The starting design is a nanobody of 119 residues, modelled against an X8 domain-containing protein from flowering plants (Mesangiospermae). Nothing here is measured: all structures and binding effects come from computer prediction.

Target: MMSPNFPRILLLALSFHALMLQKSEGQFEEWCIADEQTPDDELQRAMDWACGKGGADCSKIQMNQPCYMPNTIRDHASYAFNDYYQKFKHKGATCYFNAAALITDLDPSQHSCKFDYLP

Starting nanobody: QVQLQESGGGLVQSGGSLRLSCAASRNDITFKLMGWYRQAPGNQRELVASITYSGRPVYVDSVKGRFTISRDIAENTVYLQMNSLNPEDTAVYYCKGWVYRNEEPVRYWGKGTQVTVSS

Computed backbone of the complex, before any changes:
């Protein structure tokens, strides 16, 4: 017969083990960027939504701003997608954009352009 | 349910080469992104390389020029060719993949394969 404390000890051990497994499995910082196969017109429409109704802060991809260069639709969309995703991921937002985006574990920041990761 | 299984690990001398394989248990699941990660004793798991469905690879700086990630869509398998190995490459190597399910990313990990590089 199991001791009266065995279920509690097992639950605590499983919870600690699950936490250690997550850290051992490398719970990774994730960014949301444009999929390389998405055509520019789809990226433009998705970026327009993200910067507008989506509520991403797209000021940093404007001329003379840190994320303007490289000046491509793909790089600008990646910034907008990630800003949207990081801000709203705990409020139901996903890195989807009608499959125009993908999740990456590699920090996409480059040069003066910082892609945020928010816990 | 899909399972990822790594193979091809082993013991190799410094300067040597190994080729890792990671096969999915099903061919009817198309991963949007697959990657190789590694974890040395006492360290956190880290990204090594990733590859999209279209075949675009990304590498961390420490393996650029030495490692090549590739993918066989028909066999639902991802590979890592590791050349010019050094003892710092010693680790358990894990395969990871993710796919959209109901507009949400679902992530899968393999169980790992040991790579040991002797001096």

Numbering is sequential along each chain. The binder's CDR3 loop lies against the target's Ala101–Ile103 strand and the loop around its Tyr96, while CDR2 meets target Glu36 and Gln37. Binder Lys32, Lys96 and Arg107 pair with target Asp35, Asp105 and Glu30, respectively, and framework residues cover target Phe28 and Leu106. Each mutant is compared with the parent, the best design so far.

## Positions 100 and 104

With arginine in place of Tyr100 and lysine in place of Glu104, does the binder hold on differently? Yes, its predicted hold is far weaker, and no reliable bound arrangement emerges. In the parent, CDR3's Tyr100 hydrogen-bonds to the backbone of target Cys95 and Ala101 and rests against target Tyr96, while Glu104 only grazes target Thr94. Losing the ring is the likelier cause, though the edits are untested separately.

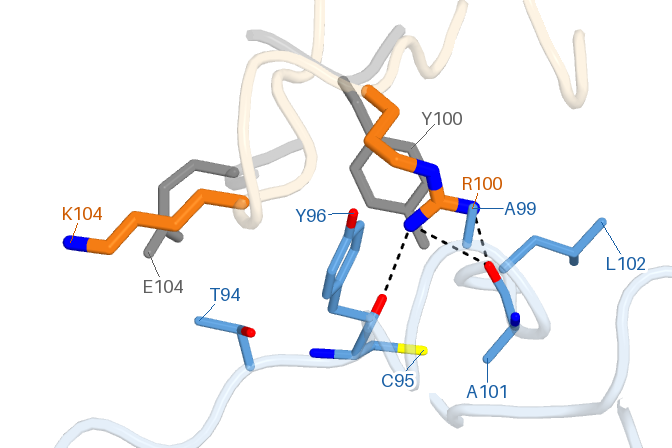
Arginine in place of Tyr100 and lysine in place of Glu104 near target Thr94–Tyr96 and Ala101, with old side chains gray, new ones orange and the target blue. These views use one predicted model apiece and draw its polar contacts as dashes; some don't hold up in repeat predictions, and the text doesn't count them.

## Positions 32 and 98

What predicted effect follows from arginine in place of Lys32 and tyrosine in place of Trp98? Negligible. In CDR1, arginine keeps the salt bridge to target Asp35 and trades contact with target Leu102 for backbone hydrogen bonds. Tyrosine also leaves Leu102 but preserves tryptophan's packing and backbone hydrogen bond with target Ile103. The parent stays.

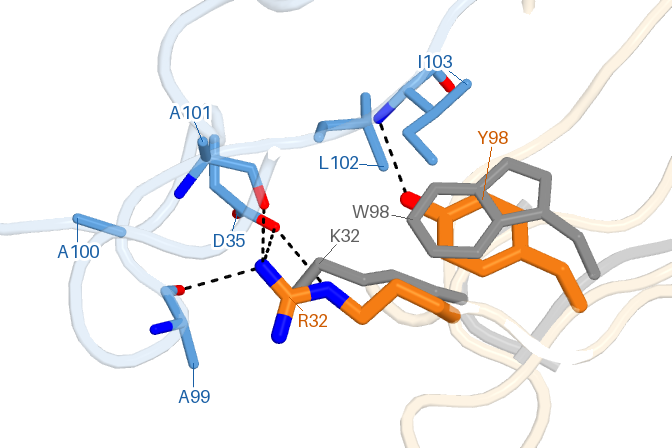
Arginine in place of Lys32 and tyrosine in place of Trp98, with target Asp35, Leu102 and Ile103.

## Positions 96 and 103

What is the verdict on alanine in place of Lys96 and tyrosine in place of Glu103? Unfavourable; predicted binding falls. Alanine cannot keep the salt bridge to target Asp105, although binder Arg107 picks one up. Tyrosine still lies against target Tyr96 and adds a backbone hydrogen bond to target Thr94, but binder Trp98 loses its bond to target Ile103. Either edit could be responsible.

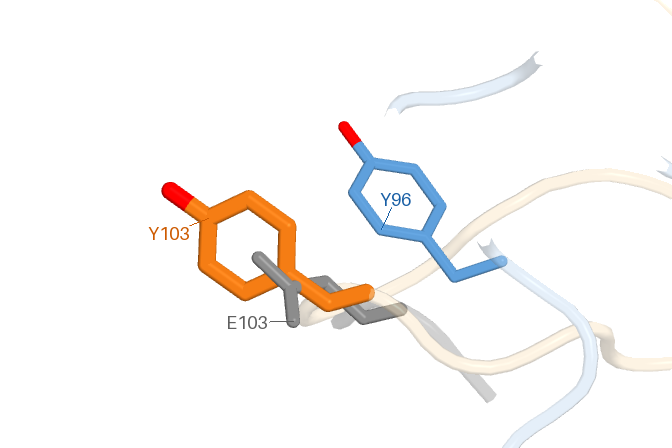
Tyrosine in place of Glu103, beside target Tyr96.

## Position 105

Would arginine in place of Pro105 bind less well than the parent? Yes, far less well, by prediction. This CDR3 residue still touches target Ile103 and gains a salt bridge to target Glu30, yet binder Trp98 loses its hydrogen bond to Ile103. The long side chain may unsettle the loop, costing more than the charge pair returns.

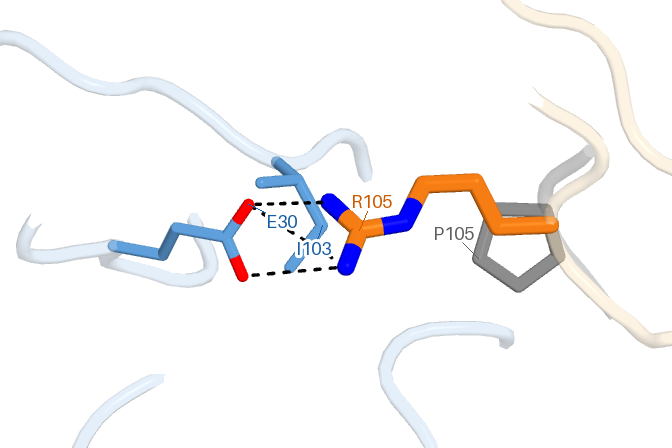
Arginine in place of Pro105, with target Glu30 and Ile103.

## Positions 96 and 103 again

Do arginine in place of Lys96 and valine in place of Glu103 strengthen the hold? No, modelled binding is much weaker. Arginine reaches target Glu30 as well as Asp105, and valine keeps contact with target Tyr96 while its backbone bonds to target Thr94. Again, however, binder Trp98 loses its bond to the target backbone, which may matter more than the additions.

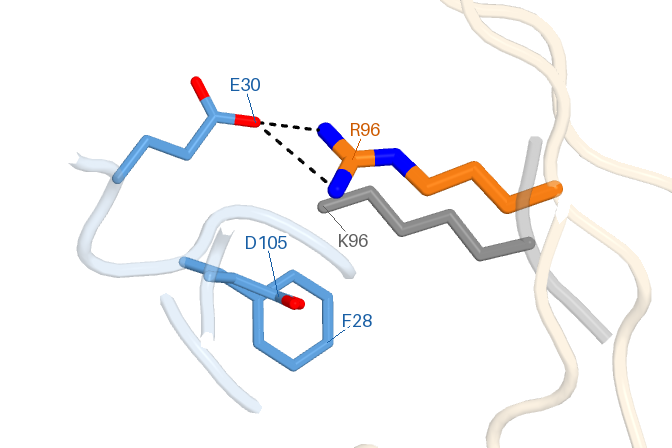
Arginine in place of Lys96, with target Phe28, Glu30 and Asp105.

## Positions 52 and 98

Given serine in place of Thr52 and valine in place of Trp98, does the grip change? Yes, it is predicted to loosen. In CDR2, serine keeps the hydrogen bond to target Glu36, with less packing. Valine makes no lasting contact, and binder Tyr100 shifts its bond from target Ala101 to Ile103. Removing the large ring probably costs most.

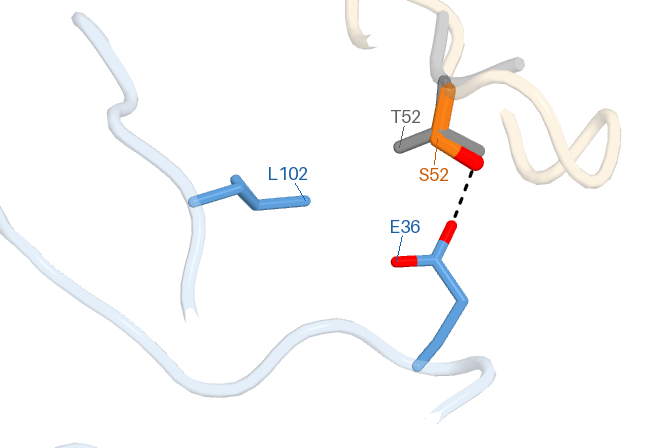
Serine in place of Thr52, with target Glu36 and Leu102.

## Positions 54 and 103

What verdict sums up lysine in place of Ser54 and aspartate in place of Glu103? Decline, according to the prediction. Lysine still touches target Gln37 but loses serine's hydrogen bond to target Glu36, forming no salt bridge instead. Aspartate adds a hydrogen bond to target Tyr96. Neither edit can be singled out.

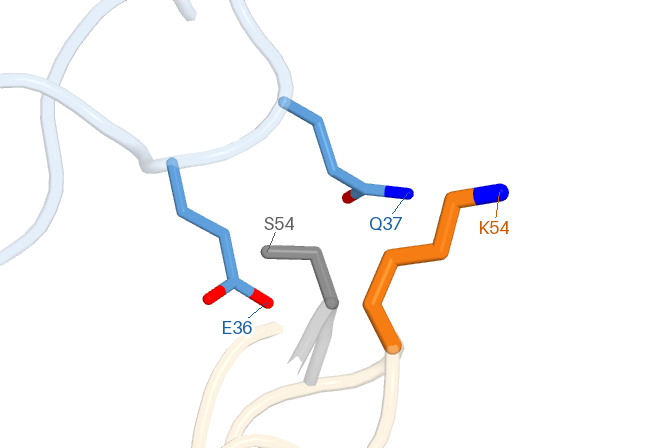
Lysine in place of Ser54, beside target Glu36 and Gln37.

## Position 54

What verdict does glycine in place of Ser54 earn? Favourable; predicted binding rises, and this mutant becomes the parent. Glycine gives up the hydrogen bond to target Glu36 and only brushes Glu36 and Gln37, so contacts do not explain the gain. Its flexible backbone may let CDR2 turn more comfortably.

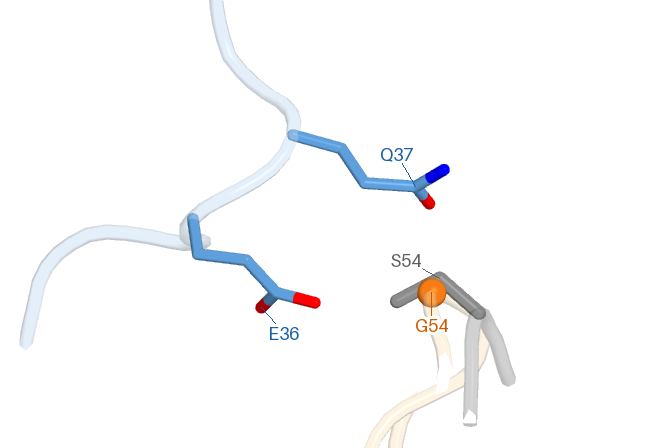
Glycine in place of Ser54, beside target Glu36 and Gln37.

## Positions 52 and 105

Would serine in place of Thr52 and alanine in place of Pro105 bind less well? No, about as well in the model, so the parent stays. Serine retains the bond to target Glu36, while alanine largely withdraws from target Ile103. Binder Lys32 and Glu103 gain contacts, perhaps compensating. Neither threonine's methyl group nor proline's ring appears essential.

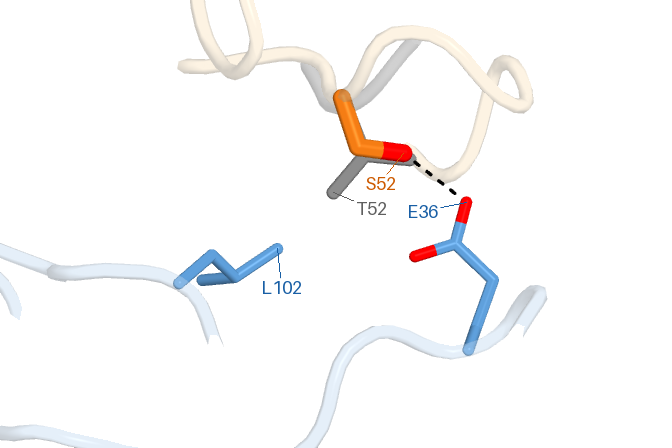
Serine in place of Thr52, with target Glu36 and Leu102.

## Positions 100 and 107

Do leucine in place of Tyr100 and lysine in place of Arg107 tighten the hold? No, predicted binding drops sharply. Lysine preserves the salt bridge to target Glu30. Leucine touches target Tyr96 and Ala99, but the backbone bonds to target Cys95 and Ala101 vanish, as does binder Trp98's to target Ile103. Hydrophobic bulk alone seems a poor substitute for tyrosine.

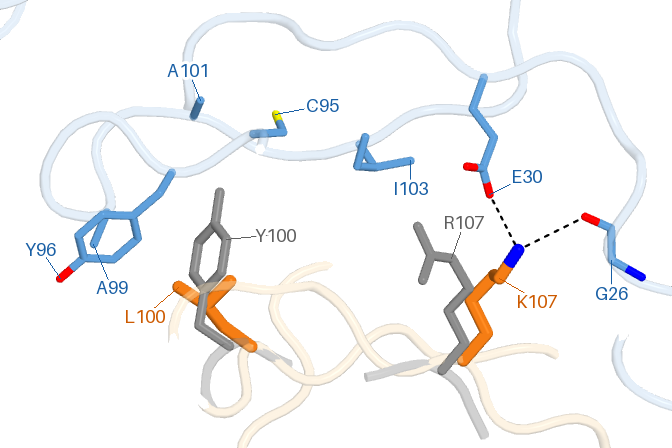
Leucine in place of Tyr100 and lysine in place of Arg107, with target Glu30, Cys95, Tyr96 and Ala101.

## Positions 98 and 101

With tyrosine in place of Trp98 and alanine in place of Arg101, is the hold any different? Yes, it is predicted to be better, and both edits carry forward. Tyrosine keeps the packing and hydrogen bond with target Ile103, and binder Lys32 settles against target Asp35. CDR3 position 101 has no steady contact before or after. Tyr98 brought no gain alongside Arg32, so the credit remains uncertain.

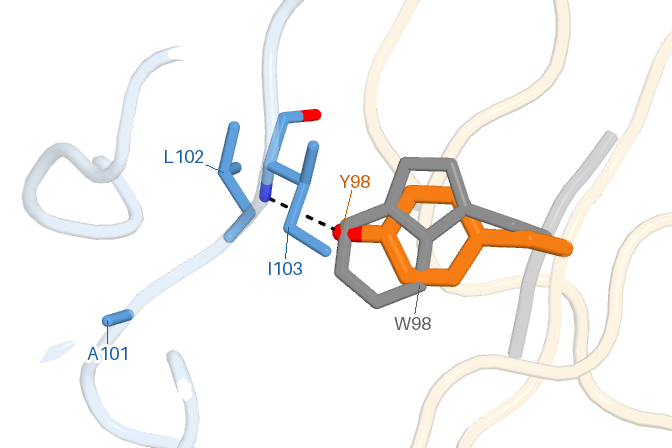
Tyrosine in place of Trp98, with target Ala101, Leu102 and Ile103.

## Positions 56 and 103

What change is expected from lysine in place of Arg56 and valine in place of Glu103? Negligible, so the parent stays. Lysine in CDR2 still rests on target Glu36, and valine on target Tyr96, though binder Glu104 leaves target Thr94. Valine's tolerance here suggests that Arg96 caused the earlier large drop, although the parent has since changed.

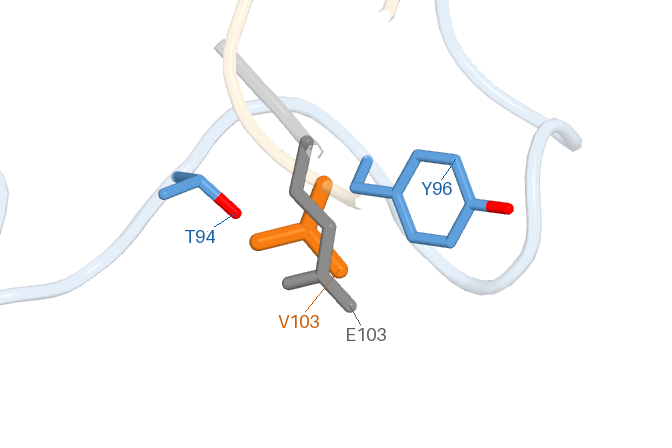
Valine in place of Glu103, with target Thr94 and Tyr96.

## Positions 54 and 98

What is the verdict on asparagine in place of Gly54 and leucine in place of Tyr98? Very unfavourable; predicted binding falls steeply, leaving no dependable pose to inspect. Leucine lacks the hydroxyl available to bond with target Ile103, and asparagine adds bulk near target Glu36 and Gln37. Both could contribute.

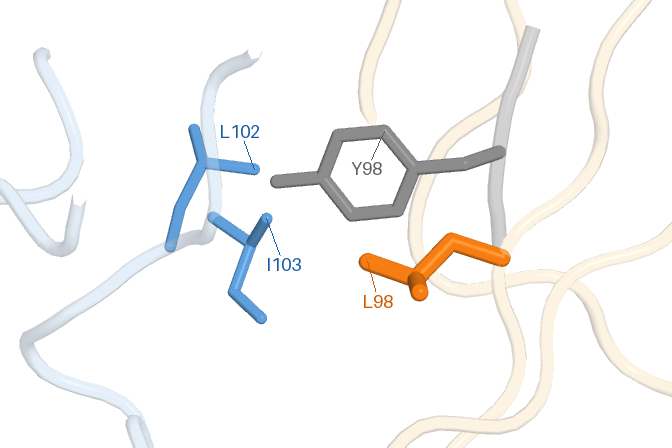
Leucine in place of Tyr98, with target Leu102 and Ile103.

## Position 102

Would aspartate in place of Asn102 bind less well? No, it is predicted to bind about as well, and the parent stays. Neither side chain makes steady contact with the target, which probably explains why this CDR3 position accepts a negative charge.

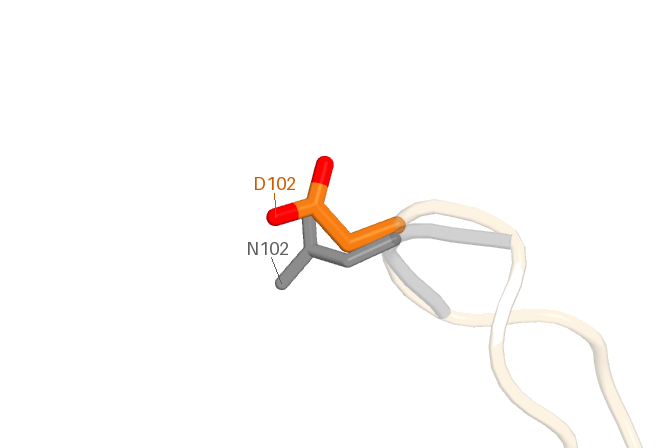
Aspartate in place of Asn102, with no target residue near enough to draw.

## Positions 58 and 105

Do alanine in place of Val58 and alanine in place of Pro105 strengthen the hold? Yes, predicted binding improves, and both join the parent. Packing dwindles to a light touch, between CDR2 position 58 and target Leu106 and between position 105 and target Ile103. Binder Arg56 also nears the like-charged target Arg74. These contacts do not explain the gain; smaller side chains may let the surfaces settle together.

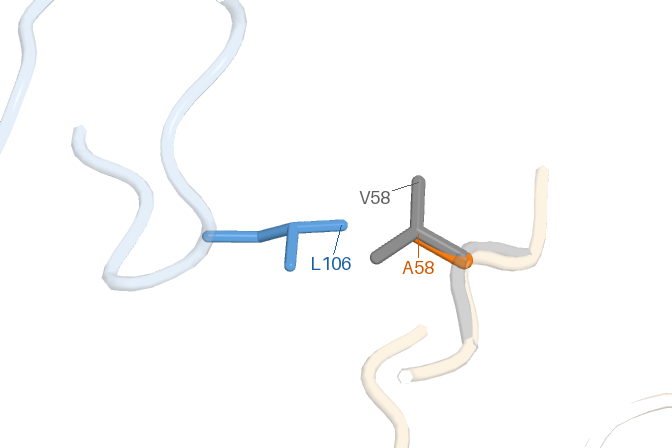
Alanine in place of Val58, beside target Leu106.

## Position 54 again

With arginine in place of Gly54, does the binder hold on differently? Yes, its computed hold weakens, and the parent stays. Arginine leans on target Gln37 without forming a salt bridge to target Glu36, and binder Thr52 loses contact with target Leu102. As with lysine earlier, a nearby acid does not guarantee that a positive charge helps.

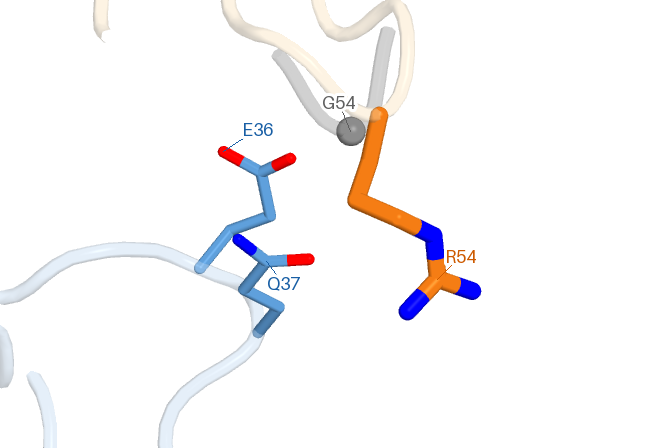
Arginine in place of Gly54, beside target Glu36 and Gln37.

## What this target wants

The best design carries Gly54, Ala58, Tyr98, Ala101 and Ala105. It is predicted to bind far better than the start, with a confidently modelled interface.

Final nanobody: QVQLQESGGGLVQSGGSLRLSCAASRNDITFKLMGWYRQAPGNQRELVASITYGGRPAYVDSVKGRFTISRDIAENTVYLQMNSLNPEDTAVYYCKGYVYANEEAVRYWGKGTQVTVSS

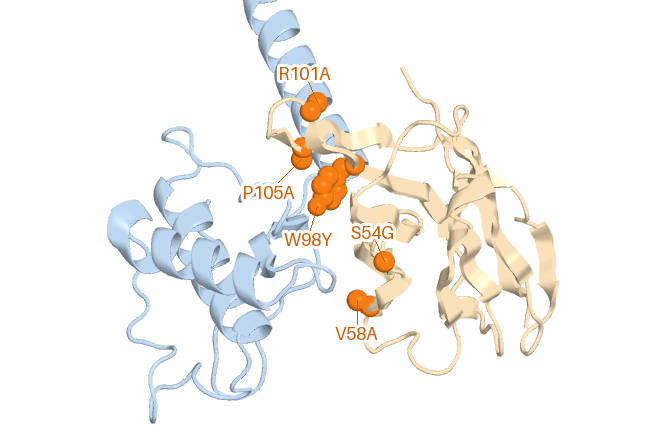
The final complex, with the target pale blue, the binder pale orange and side chains that differ from the start as orange spheres.

The predictions favor aromatic side chains that can hydrogen-bond to the target's backbone: tyrosine or tryptophan at binder position 98, against target Ile103, and tyrosine at 100, against target Cys95 and Ala101. Around these, they favor positive charges at binder 32, 96 and 107 facing target Asp35, Asp105 and Glu30, with lysine the safest choice at 96, and a small hydroxyl side chain at 52 for target Glu36. Framework Tyr37, Arg45, Leu47 and Trp109 cover the patch around target Phe28 and Leu106, though they go untested.

The models also prefer glycine at binder 54 and, together, alanines at 58 and 105, while 102 and 103 allow some variation. They argue against aliphatic replacements at 98 or 100, long basic side chains at 54 or 105, and extra salt bridges gained at the expense of the hydrogen bond to target Ile103.